An arginine at the end of a helix, followed directly by a phenylalanine, is the most distinctive residue of this site on the molybdopterin synthase sulfur carrier subunit, where it places a positive charge beside a hydrophobic patch.

The target sequence is: MDDLGSDIKAVKIKLLFFGSLAESMGEREIEVVLSKGTTISQLLDRFQLSDIVNNGVKVAINGEIIQNHGEIIADSSEVAFLPPFSGG

The starting binder, a 122-residue nanobody, is: EVQLVESGGGLVQPGGSLTLSCAASGFSIFYWNMAWYRQAPGKKRELVAGIDFRGSTKYMDSVKGRFTISRDNAKNSVYLQMNSLRAEDTAVYYCARLFSTDTYGISNVTSWGQGTLVTVSS

The predicted pose of the binder on its target:
Amino acid sequence: MDDLGSDIKAVKIKLLFFGSLAESMGEREIEVVLSKGTTISQLLDRFQLSDIVNNGVKVAINGEIIQNHGEIIADSSEVAFLPPFSGG
Amino acid sequence: EVQLVESGGGLVQPGGSLTLSCAASGFSIFYWNMAWYRQAPGKKRELVAGIDFRGSTKYMDSVKGRFTISRDNAKNSVYLQMNSLRAEDTAVYYCARLFSTDTYGISNVTSWGQGTLVTVSS
Repeated sequence: MDDLGSDIKAVKIKLLFFGSLAESMGEREIEVVLSKGTTISQLLDRFQLSDIVNNGVKVAINGEIIQNHGEIIADSSEVAFLPPFSGG
Repeated sequence: EVQLVESGGGLVQPGGSLTLSCAASGFSIFYWNMAWYRQAPGKKRELVAGIDFRGSTKYMDSVKGRFTISRDNAKNSVYLQMNSLRAEDTAVYYCARLFSTDTYGISNVTSWGQGTLVTVSS
């Protein structure tokens, strides 16, 4: 049952980590549950990723780089953390 | 590879103290919630104490005031200080890395250590 007499107040998303960040996290991919209405900024704070994003790691949602971190993360989103390319 | 290695278990008399350590490798604990669980013979593995990435702690009722969990992100390690030990604390103690959620349910554990045995006996 998807609805127990009230709306579900959580979303399930996938975090994808690339390069050296994947090594530091120890995972390339993690599924997480967030409160409905969680912004990208709040996600970054929760996982202590704000500093690395401020220093050049890009955030992409469903393959598209996002610059507005006030955007709310939708259910089933894939949120990727992309370190800068050295040669590209 | 992700590894959690516990140490500090042993035989101790009731009322004694032990410090358990969990050394993490293959990842930085900075990004993760960490916890200690224990399993006595014939019983289910149960949460003892948890510490989130912010340093906020949670304890099972029977250990509150006696046990203290801590993390040292610079040493990539988690600790459990156990004071006023009782026979009921006898168990294998496991370090765990958890999904960054508000719960410490066992289904959220992403990695386990091998365990360290604590025996509290006269």

Both chains are numbered sequentially, without an antibody numbering scheme. Every structure and every effect on binding described here is a computational prediction, not a measurement.

On the target, Arg46 and Phe47 adjoin Asp45, Gln48 and Leu49. Another helix supplies Ser24 and Met25, and leads through a loop bearing Gly26 and Glu27 into a strand bearing Ile30, Glu31 and Val32. The nanobody's CDR1 spans both helices, CDR2 lies against Arg46 and Gln48, and CDR3 reaches from Glu27 across the strand to Phe47. Each variant is compared with the reference, the best design so far, which is initially the starting nanobody.

## Round 1: Phe99Leu

Phe99 in CDR3 rests against the target strand at Ile30, Glu31 and Val32. Replacing it with leucine is expected to enhance affinity, and the variant becomes the reference. Leu99 retains only the Ile30 contact, and the binder's Ser100 loses its packing against target Phe47. The contacts do not explain the gain, although a smaller aliphatic side chain may fit more easily.

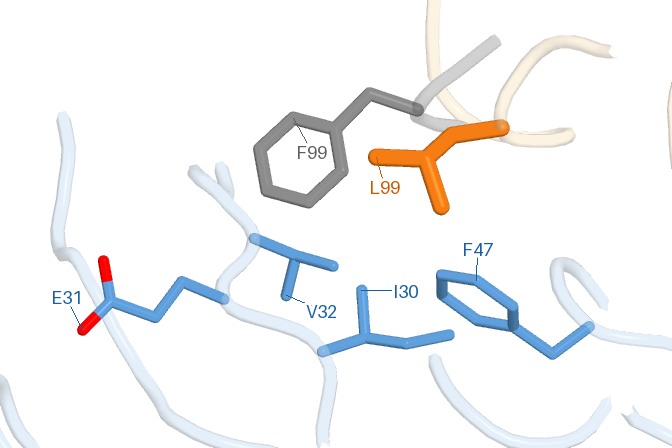
Phe99Leu, with the old side chain in gray, the new one in orange, and target Ile30, Glu31, Val32 and Phe47 in blue. Only one of the repeated predictions is pictured each time, with dashes for its possible hydrogen bonds; the text follows the consensus of the predictions, so the two can differ.

## Round 2: Ser100Leu

The next CDR3 residue, Ser100, hydrogen bonds to the backbone of target Arg46. With leucine here, predicted binding is much weaker, and the mutation is discarded. No reliable complex emerges. Leucine lacks the hydroxyl and may be too large to sit so close to the target helix.

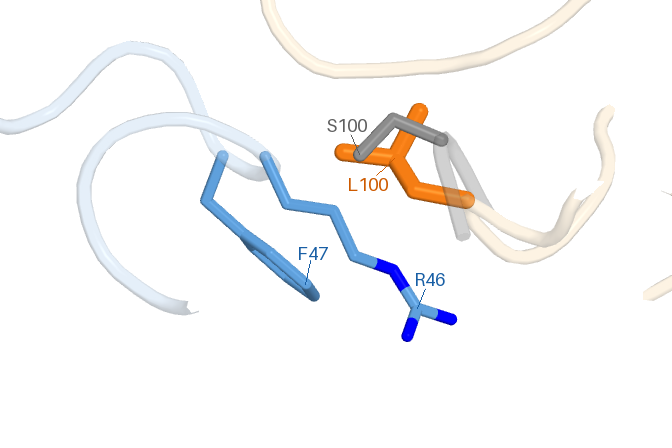
Ser100Leu beside target Arg46 and Phe47.

## Round 3: Trp32Arg + Phe53His + Leu99Val

Trp32 in CDR1 hydrogen bonds to the backbone of target Met25 and lies against Met25, Glu27 and Ile30. Phe53 in CDR2 touches target Gln48, and Leu99 touches Ile30. Together the mutations are expected to reduce affinity sharply, so the reference stands. The nanobody cannot be placed with confidence. A charge replacing the indole is a plausible cause, but the three effects are not separated.

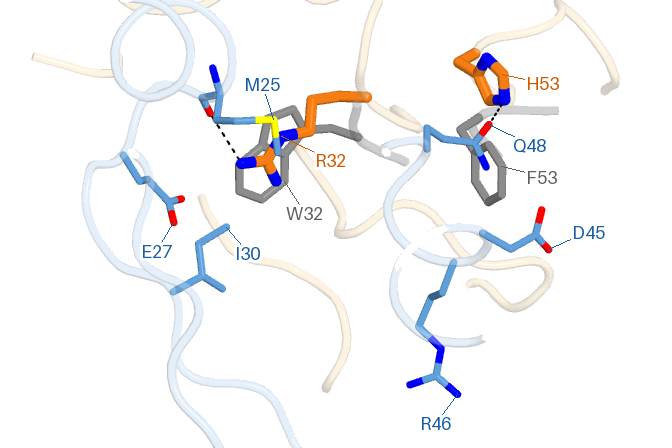
Trp32Arg and Phe53His among target Met25, Glu27, Ile30, Arg46 and Gln48.

## Round 4: Leu99His

Histidine replaces the leucine that meets target Ile30. Predicted binding is weaker, and leucine stays. The modelled arrangement is too uncertain to assign contacts, but a polar imidazole is probably a poor partner for this hydrophobic part of the strand.

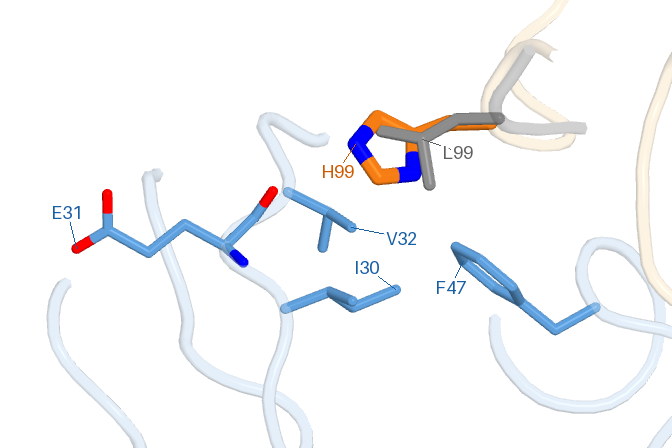
Leu99His near target Ile30, Glu31, Val32 and Phe47.

## Round 5: Ser100Val

Ser100, bonded to the backbone of target Arg46, becomes valine. This is expected to reduce affinity and is not retained. No dependable binding geometry results. Valine cannot make a side-chain hydrogen bond, and its milder penalty relative to leucine suggests that bulk also matters.

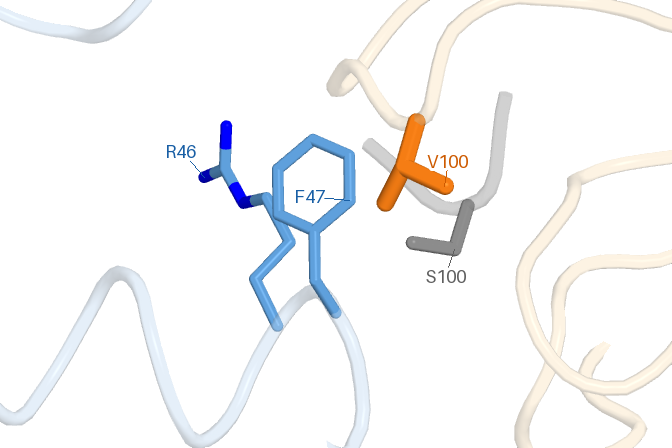
Ser100Val with target Arg46 and Phe47.

## Round 6: Tyr31Ser

In the reference, Tyr31 of CDR1 lies against target Ser24, Met25 and Leu49. Serine makes predicted binding much weaker, so tyrosine is kept. The complex is poorly defined, probably because so short a side chain cannot bridge the two helices as the ring does.

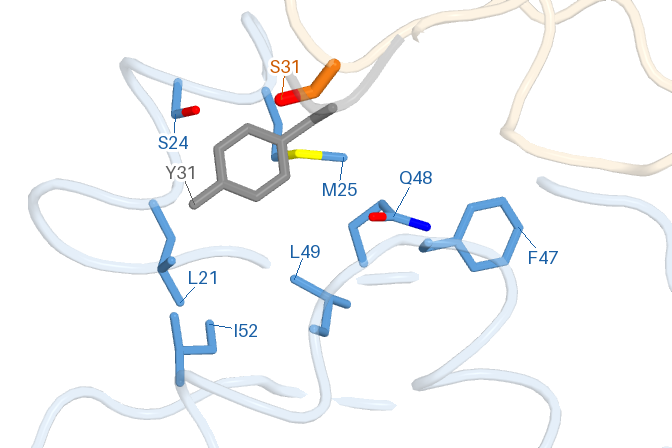
Tyr31Ser amid target Leu21, Ser24, Met25, Leu49 and Ile52.

## Round 7: Tyr31Thr

Threonine now replaces the same tyrosine at target Ser24, Met25 and Leu49. A large reduction in affinity is expected, leaving the reference unchanged. Placement is again uncertain. Both serine and threonine offer a hydroxyl, which suggests that tyrosine's reach and aromatic surface are what they fail to supply.

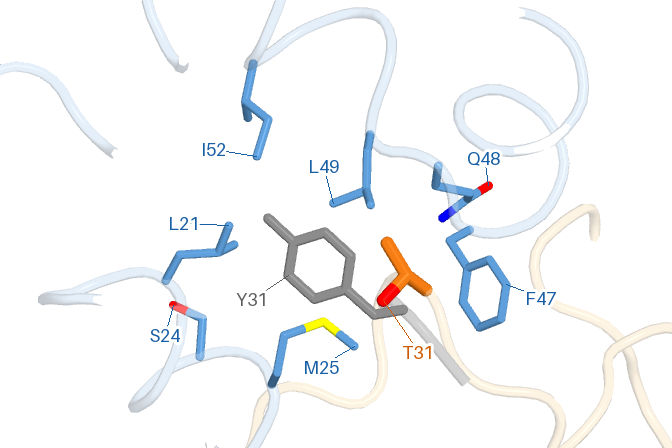
Tyr31Thr, overlaid on the reference pose, near target Ser24, Met25 and Leu49.

## Round 8: Phe27Val + Trp32Leu + Ser100Glu

Phe27 in CDR1 only grazes the target from Glu23 to Gly26. Trp32 covers target Met25, Glu27 and Ile30, and Ser100 bonds to Arg46. Predicted binding is far weaker for the combination, which is dropped. It has no trustworthy orientation on the target. Losing two rings and two hydrogen bond donors could account for this, though no single mutation can be blamed.

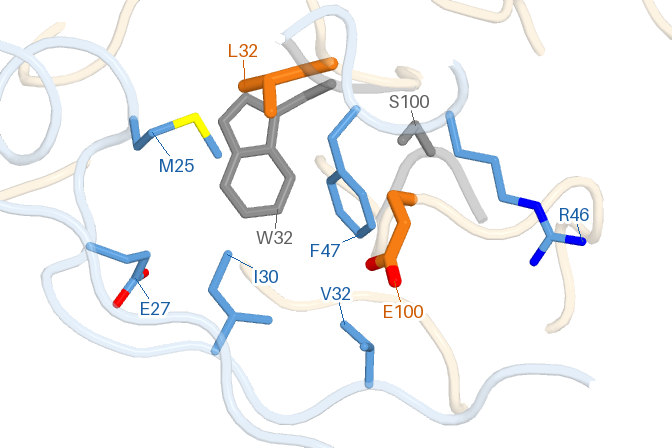
Ser100Glu and Trp32Leu, superposed on the reference pose, with target Met25, Ile30, Arg46 and Phe47.

## Round 9: Leu99Tyr

Leu99, in contact with target Ile30, gives way to tyrosine. The mutation is expected to reduce affinity greatly, and leucine remains. No contacts can be assigned reliably. Phenylalanine, histidine and tyrosine all rank below leucine, suggesting that this position accommodates rings poorly, especially polar ones.

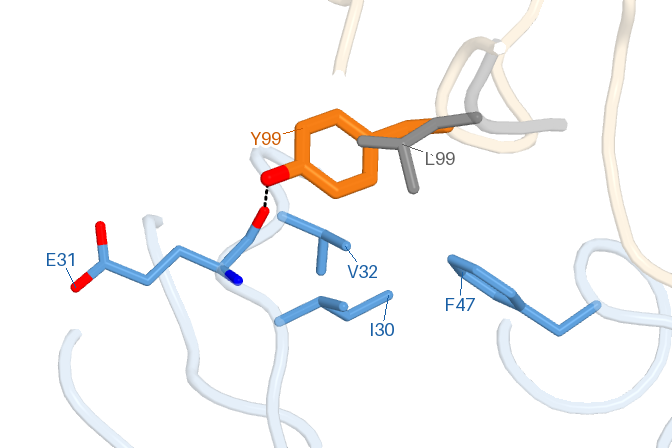
Leu99Tyr beside target Ile30, Glu31, Val32 and Phe47.

## Round 10: Phe27Trp

Tryptophan enlarges the binder's Phe27, which skims target Glu23 to Gly26. Predicted binding becomes much weaker, and the variant is set aside. Its bound position is unresolved. Since Phe27 makes so little contact, the larger ring may act indirectly by disturbing the shape of CDR1.

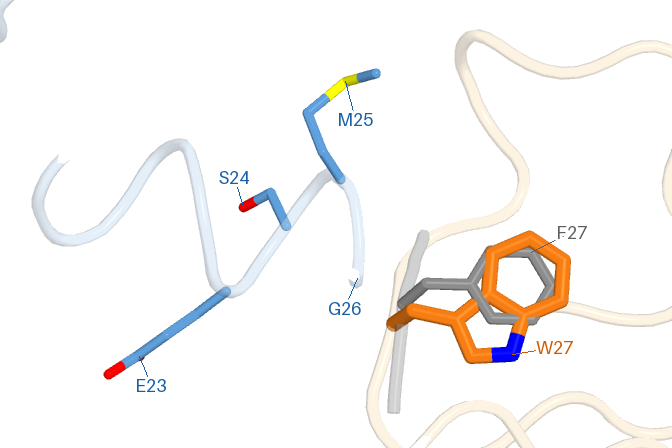
Phe27Trp, overlaid on the reference pose, alongside target Glu23 to Gly26.

## Round 11: Phe27Tyr

Tyrosine adds just a hydroxyl to the same ring, at the edge of target Glu23 to Gly26. The change is expected to reduce affinity, so phenylalanine is retained. Tyr27 brushes the same residues, leaving the loss unexplained by contacts. The position may prefer a nonpolar ring of phenylalanine's size.

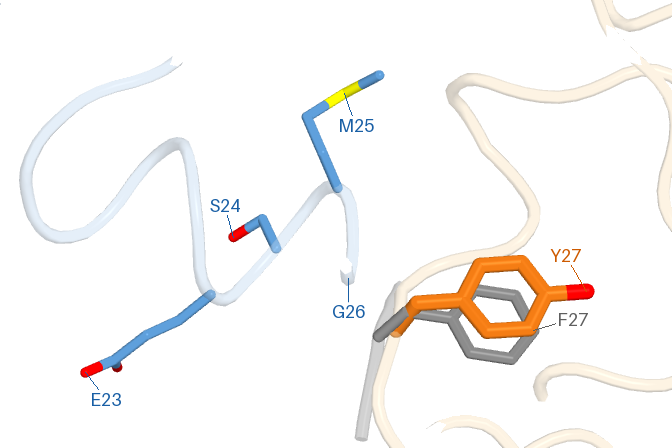
Phe27Tyr next to target Glu23, Ser24, Met25 and Gly26.

## Round 12: Phe53Asn + Arg54Lys + Leu99Ile

In CDR2, Phe53 rests on target Gln48 and Arg54 scarcely reaches it, while Leu99 in CDR3 meets Ile30. Predicted binding is much stronger, and all three mutations enter the reference.

Asn53 hydrogen bonds to the backbone of target Arg46 and makes a backbone hydrogen bond with Gln48, against which it also packs. Lys54 lies against target Asp45 and bonds to its backbone. Ile99 shifts to target Val32 and Phe47, and Ser100 regains Phe47 while losing its bond to Arg46. Helix ends often expose carbonyl groups, so donors in CDR2 plausibly suit this surface, while isoleucine suits the hydrophobic patch. Each mutation's share of the gain is unknown.

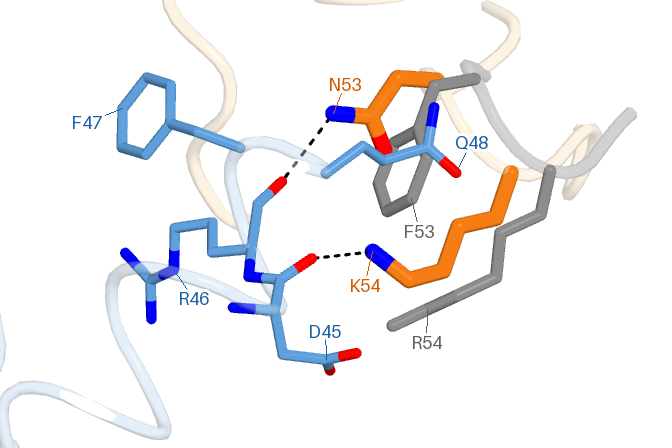
Phe53Asn and Arg54Lys with target Asp45, Arg46, Phe47 and Gln48.

## Round 13: Phe30Glu + Tyr31Phe + Ser100Gly

Phe30 in CDR1 engages target Gln48 through packing and a backbone hydrogen bond. Tyr31 meets target Ser24, Met25 and Leu49, and Ser100 meets Phe47. These mutations are expected to reduce affinity substantially and are not adopted.

Glu30 makes no lasting contact, Phe31 exchanges target Leu49 for Ile52, and Gly100 hardly reaches Arg46 and Phe47. Ile99 gains target Ile30, but Asn53 loses its bond to Arg46. A looser hold on the segment from Arg46 to Gln48 is the likely joint effect.

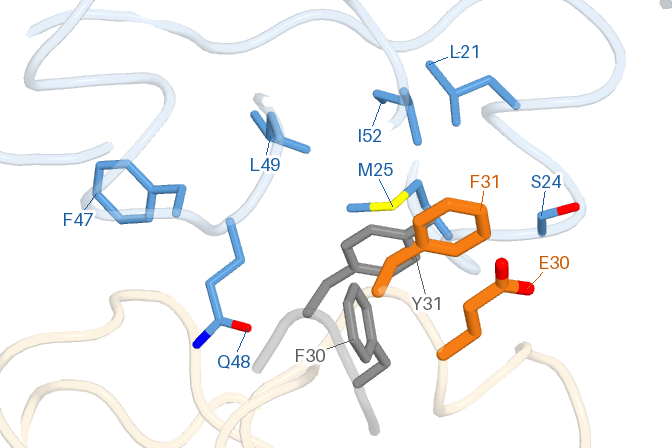
Tyr31Phe and Phe30Glu among target Ser24, Met25, Gln48, Leu49 and Ile52.

## Round 14: Phe27Asn + Arg97Glu + Ser100Asp

Arg97 in CDR3 forms a salt bridge with target Glu27, while the binder's Phe27 borders Glu23 to Gly26 and Ser100 touches Phe47. Far weaker binding is predicted, and the reference holds. No credible complex is obtained. Two new carboxylates may be repelled by this acidic site, particularly opposite Glu27, although removing the Phe27 ring could also contribute.

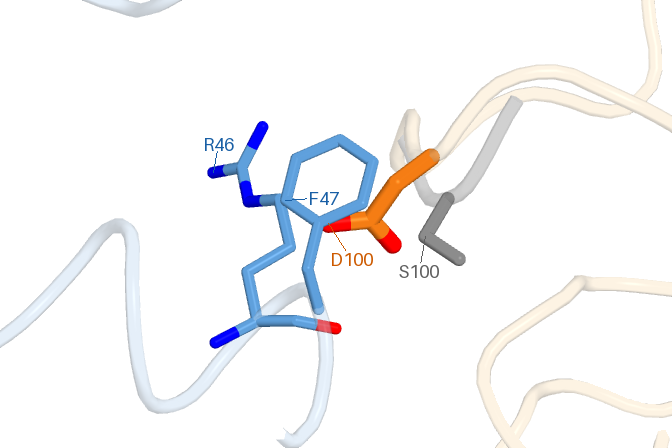
Ser100Asp, superposed on the reference pose, near target Arg46 and Phe47.

## Round 15: Ser100Pro

Ser100 now lies against target Phe47 without its earlier hydrogen bond. Proline is expected to enhance affinity and is carried into the reference. Pro100 packs against both Arg46 and Phe47. Its compact ring probably adds nonpolar contact while restraining the CDR3 backbone, as leucine and valine cannot. Those residues were tried when serine still had a hydrogen bond to lose, however, so the comparison is imperfect.

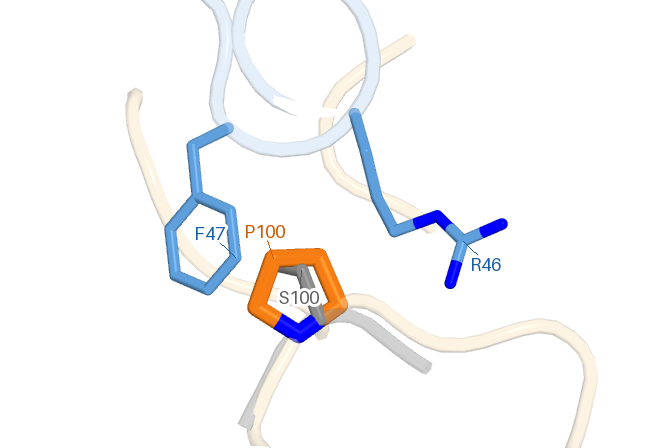
Ser100Pro beside target Arg46 and Phe47.

## Round 16: Trp32Ile

Isoleucine replaces Trp32, which bonds to the backbone of target Met25 and covers Met25, Glu27 and Ile30. Predicted binding is much weaker, so tryptophan stays. The nanobody has no well-defined placement. This single mutation suggests that hydrophobicity alone is insufficient, and that the indole's broad face, its NH donor, or both are needed.

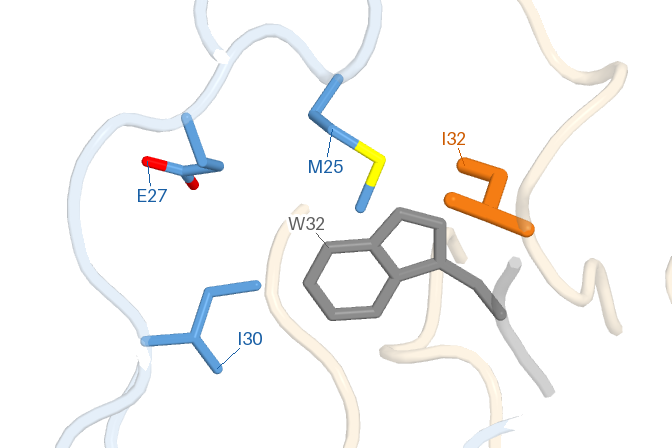
Trp32Ile with target Met25, Glu27 and Ile30.

## Round 17: Phe27Leu + Ile99Met + Pro100Tyr

Phe27 lightly touches target Glu23 to Gly26, Ile99 contacts Val32 and Phe47, and Pro100 contacts Arg46 and Phe47. The combination is expected to reduce affinity markedly and is rejected. Leu27 remains peripheral, Met99 moves to target Ile30, and Tyr100 merely brushes Val33 and Arg46. Both CDR3 positions thus give up Phe47, a plausible cause, though an effect of Leu27 cannot be excluded.

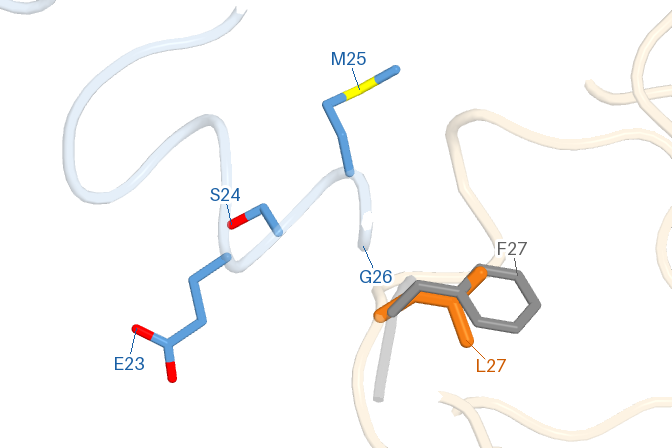
Phe27Leu alongside target Glu23 to Gly26.

## Round 18: Phe30Ala + Arg97Asn + Pro100Leu

Phe30 rests on target Gln48, and Pro100 on Arg46 and Phe47. Arg97 pairs with target Glu27 and, in this reference, also bonds to the Met25 backbone. With all three replaced, predicted binding is far weaker, and the reference is kept. The interface cannot be modelled confidently, perhaps because three separate points of attachment are disturbed at once.

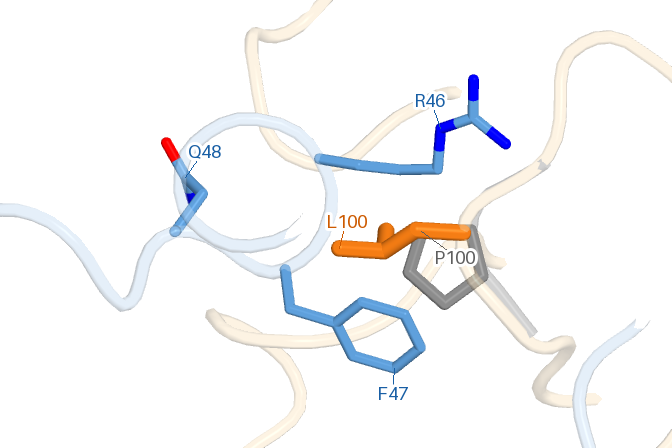
Pro100Leu, overlaid on the reference pose, with target Arg46, Phe47 and Gln48.

## Round 19: Phe27Asn + Phe30Tyr + Lys54Ser

Phe27 skirts target Glu23 to Gly26, and Phe30 engages Gln48. Lys54 now forms a salt bridge with target Asp45 as well as bonding to its backbone. The mutations are expected to reduce affinity severely, and none is retained. The binding mode is uncertain. Serine cannot replace the salt bridge, and the CDR1 mutations may reshape that loop, but their contributions remain unresolved.

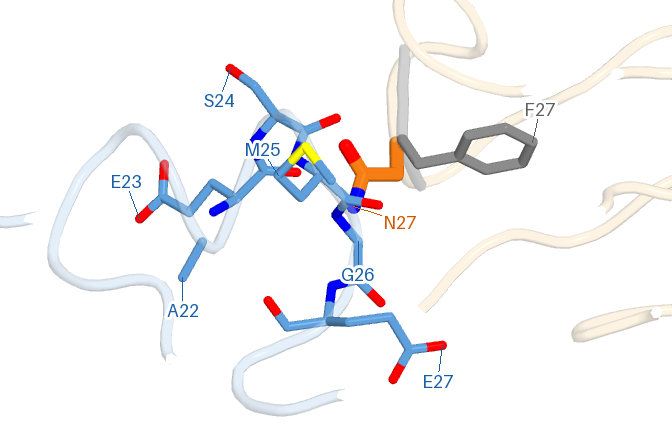
Phe27Asn, superposed on the reference pose, near target Ala22 to Glu27.

## The resulting design and the preferences of the site

The best design overall is the reference from round 15, which carries Phe53Asn + Arg54Lys + Phe99Ile + Ser100Pro relative to the start. Its predicted binding is much stronger than that of the starting nanobody, and its interface is modelled with confidence.

Its sequence is: EVQLVESGGGLVQPGGSLTLSCAASGFSIFYWNMAWYRQAPGKKRELVAGIDNKGSTKYMDSVKGRFTISRDNAKNSVYLQMNSLRAEDTAVYYCARLIPTDTYGISNVTSWGQGTLVTVSS

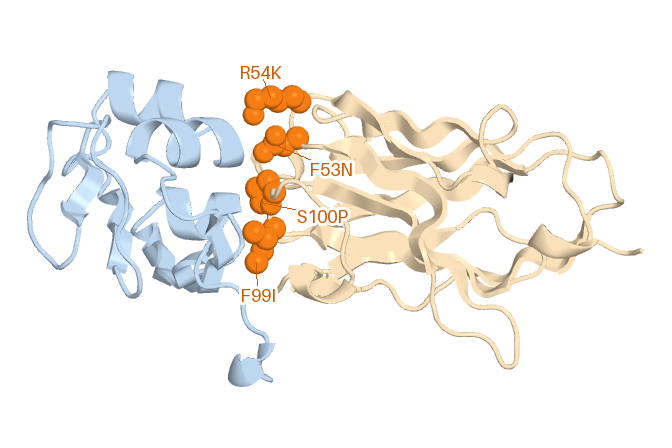
The final complex, with the target in pale blue, the binder in pale orange, and side chains that differ from the start as orange spheres.

In CDR1, the predictions favor large aromatics: Tyr31 against target Ser24, Met25 and Leu49, and Trp32 over Met25, Glu27 and Ile30. They also favor phenylalanine at binder position 27, despite its slight contact. Phe30 engages target Gln48, although it is never varied alone. A backbone hydrogen bond from Ser28 to target Ser24 and the packing of framework Val2 against Gly26 complete this side, both untested.

In CDR2, the favored design presents hydrogen bond donors, Asn53 and Lys54, to the target backbone at Arg46 and Asp45, with the caveat that both arrive together with Ile99. In CDR3, the predictions favor leucine or isoleucine at position 99 near the hydrophobic strand, and proline at position 100 against target Arg46 and Phe47. Complementary charges surround this packing, as binder Lys54, Arg97 and Asp102 pair with target Asp45, Glu27 and Arg46, respectively.

The predictions argue against small polar residues at binder position 31, loss of the indole at 32, larger rings at 27, aromatic rings at 99, and leucine or valine at 100. On the less direct evidence of combined mutations, they also favor preserving the positive charges at 54 and 97 and keeping acidic side chains away from 30 and 100.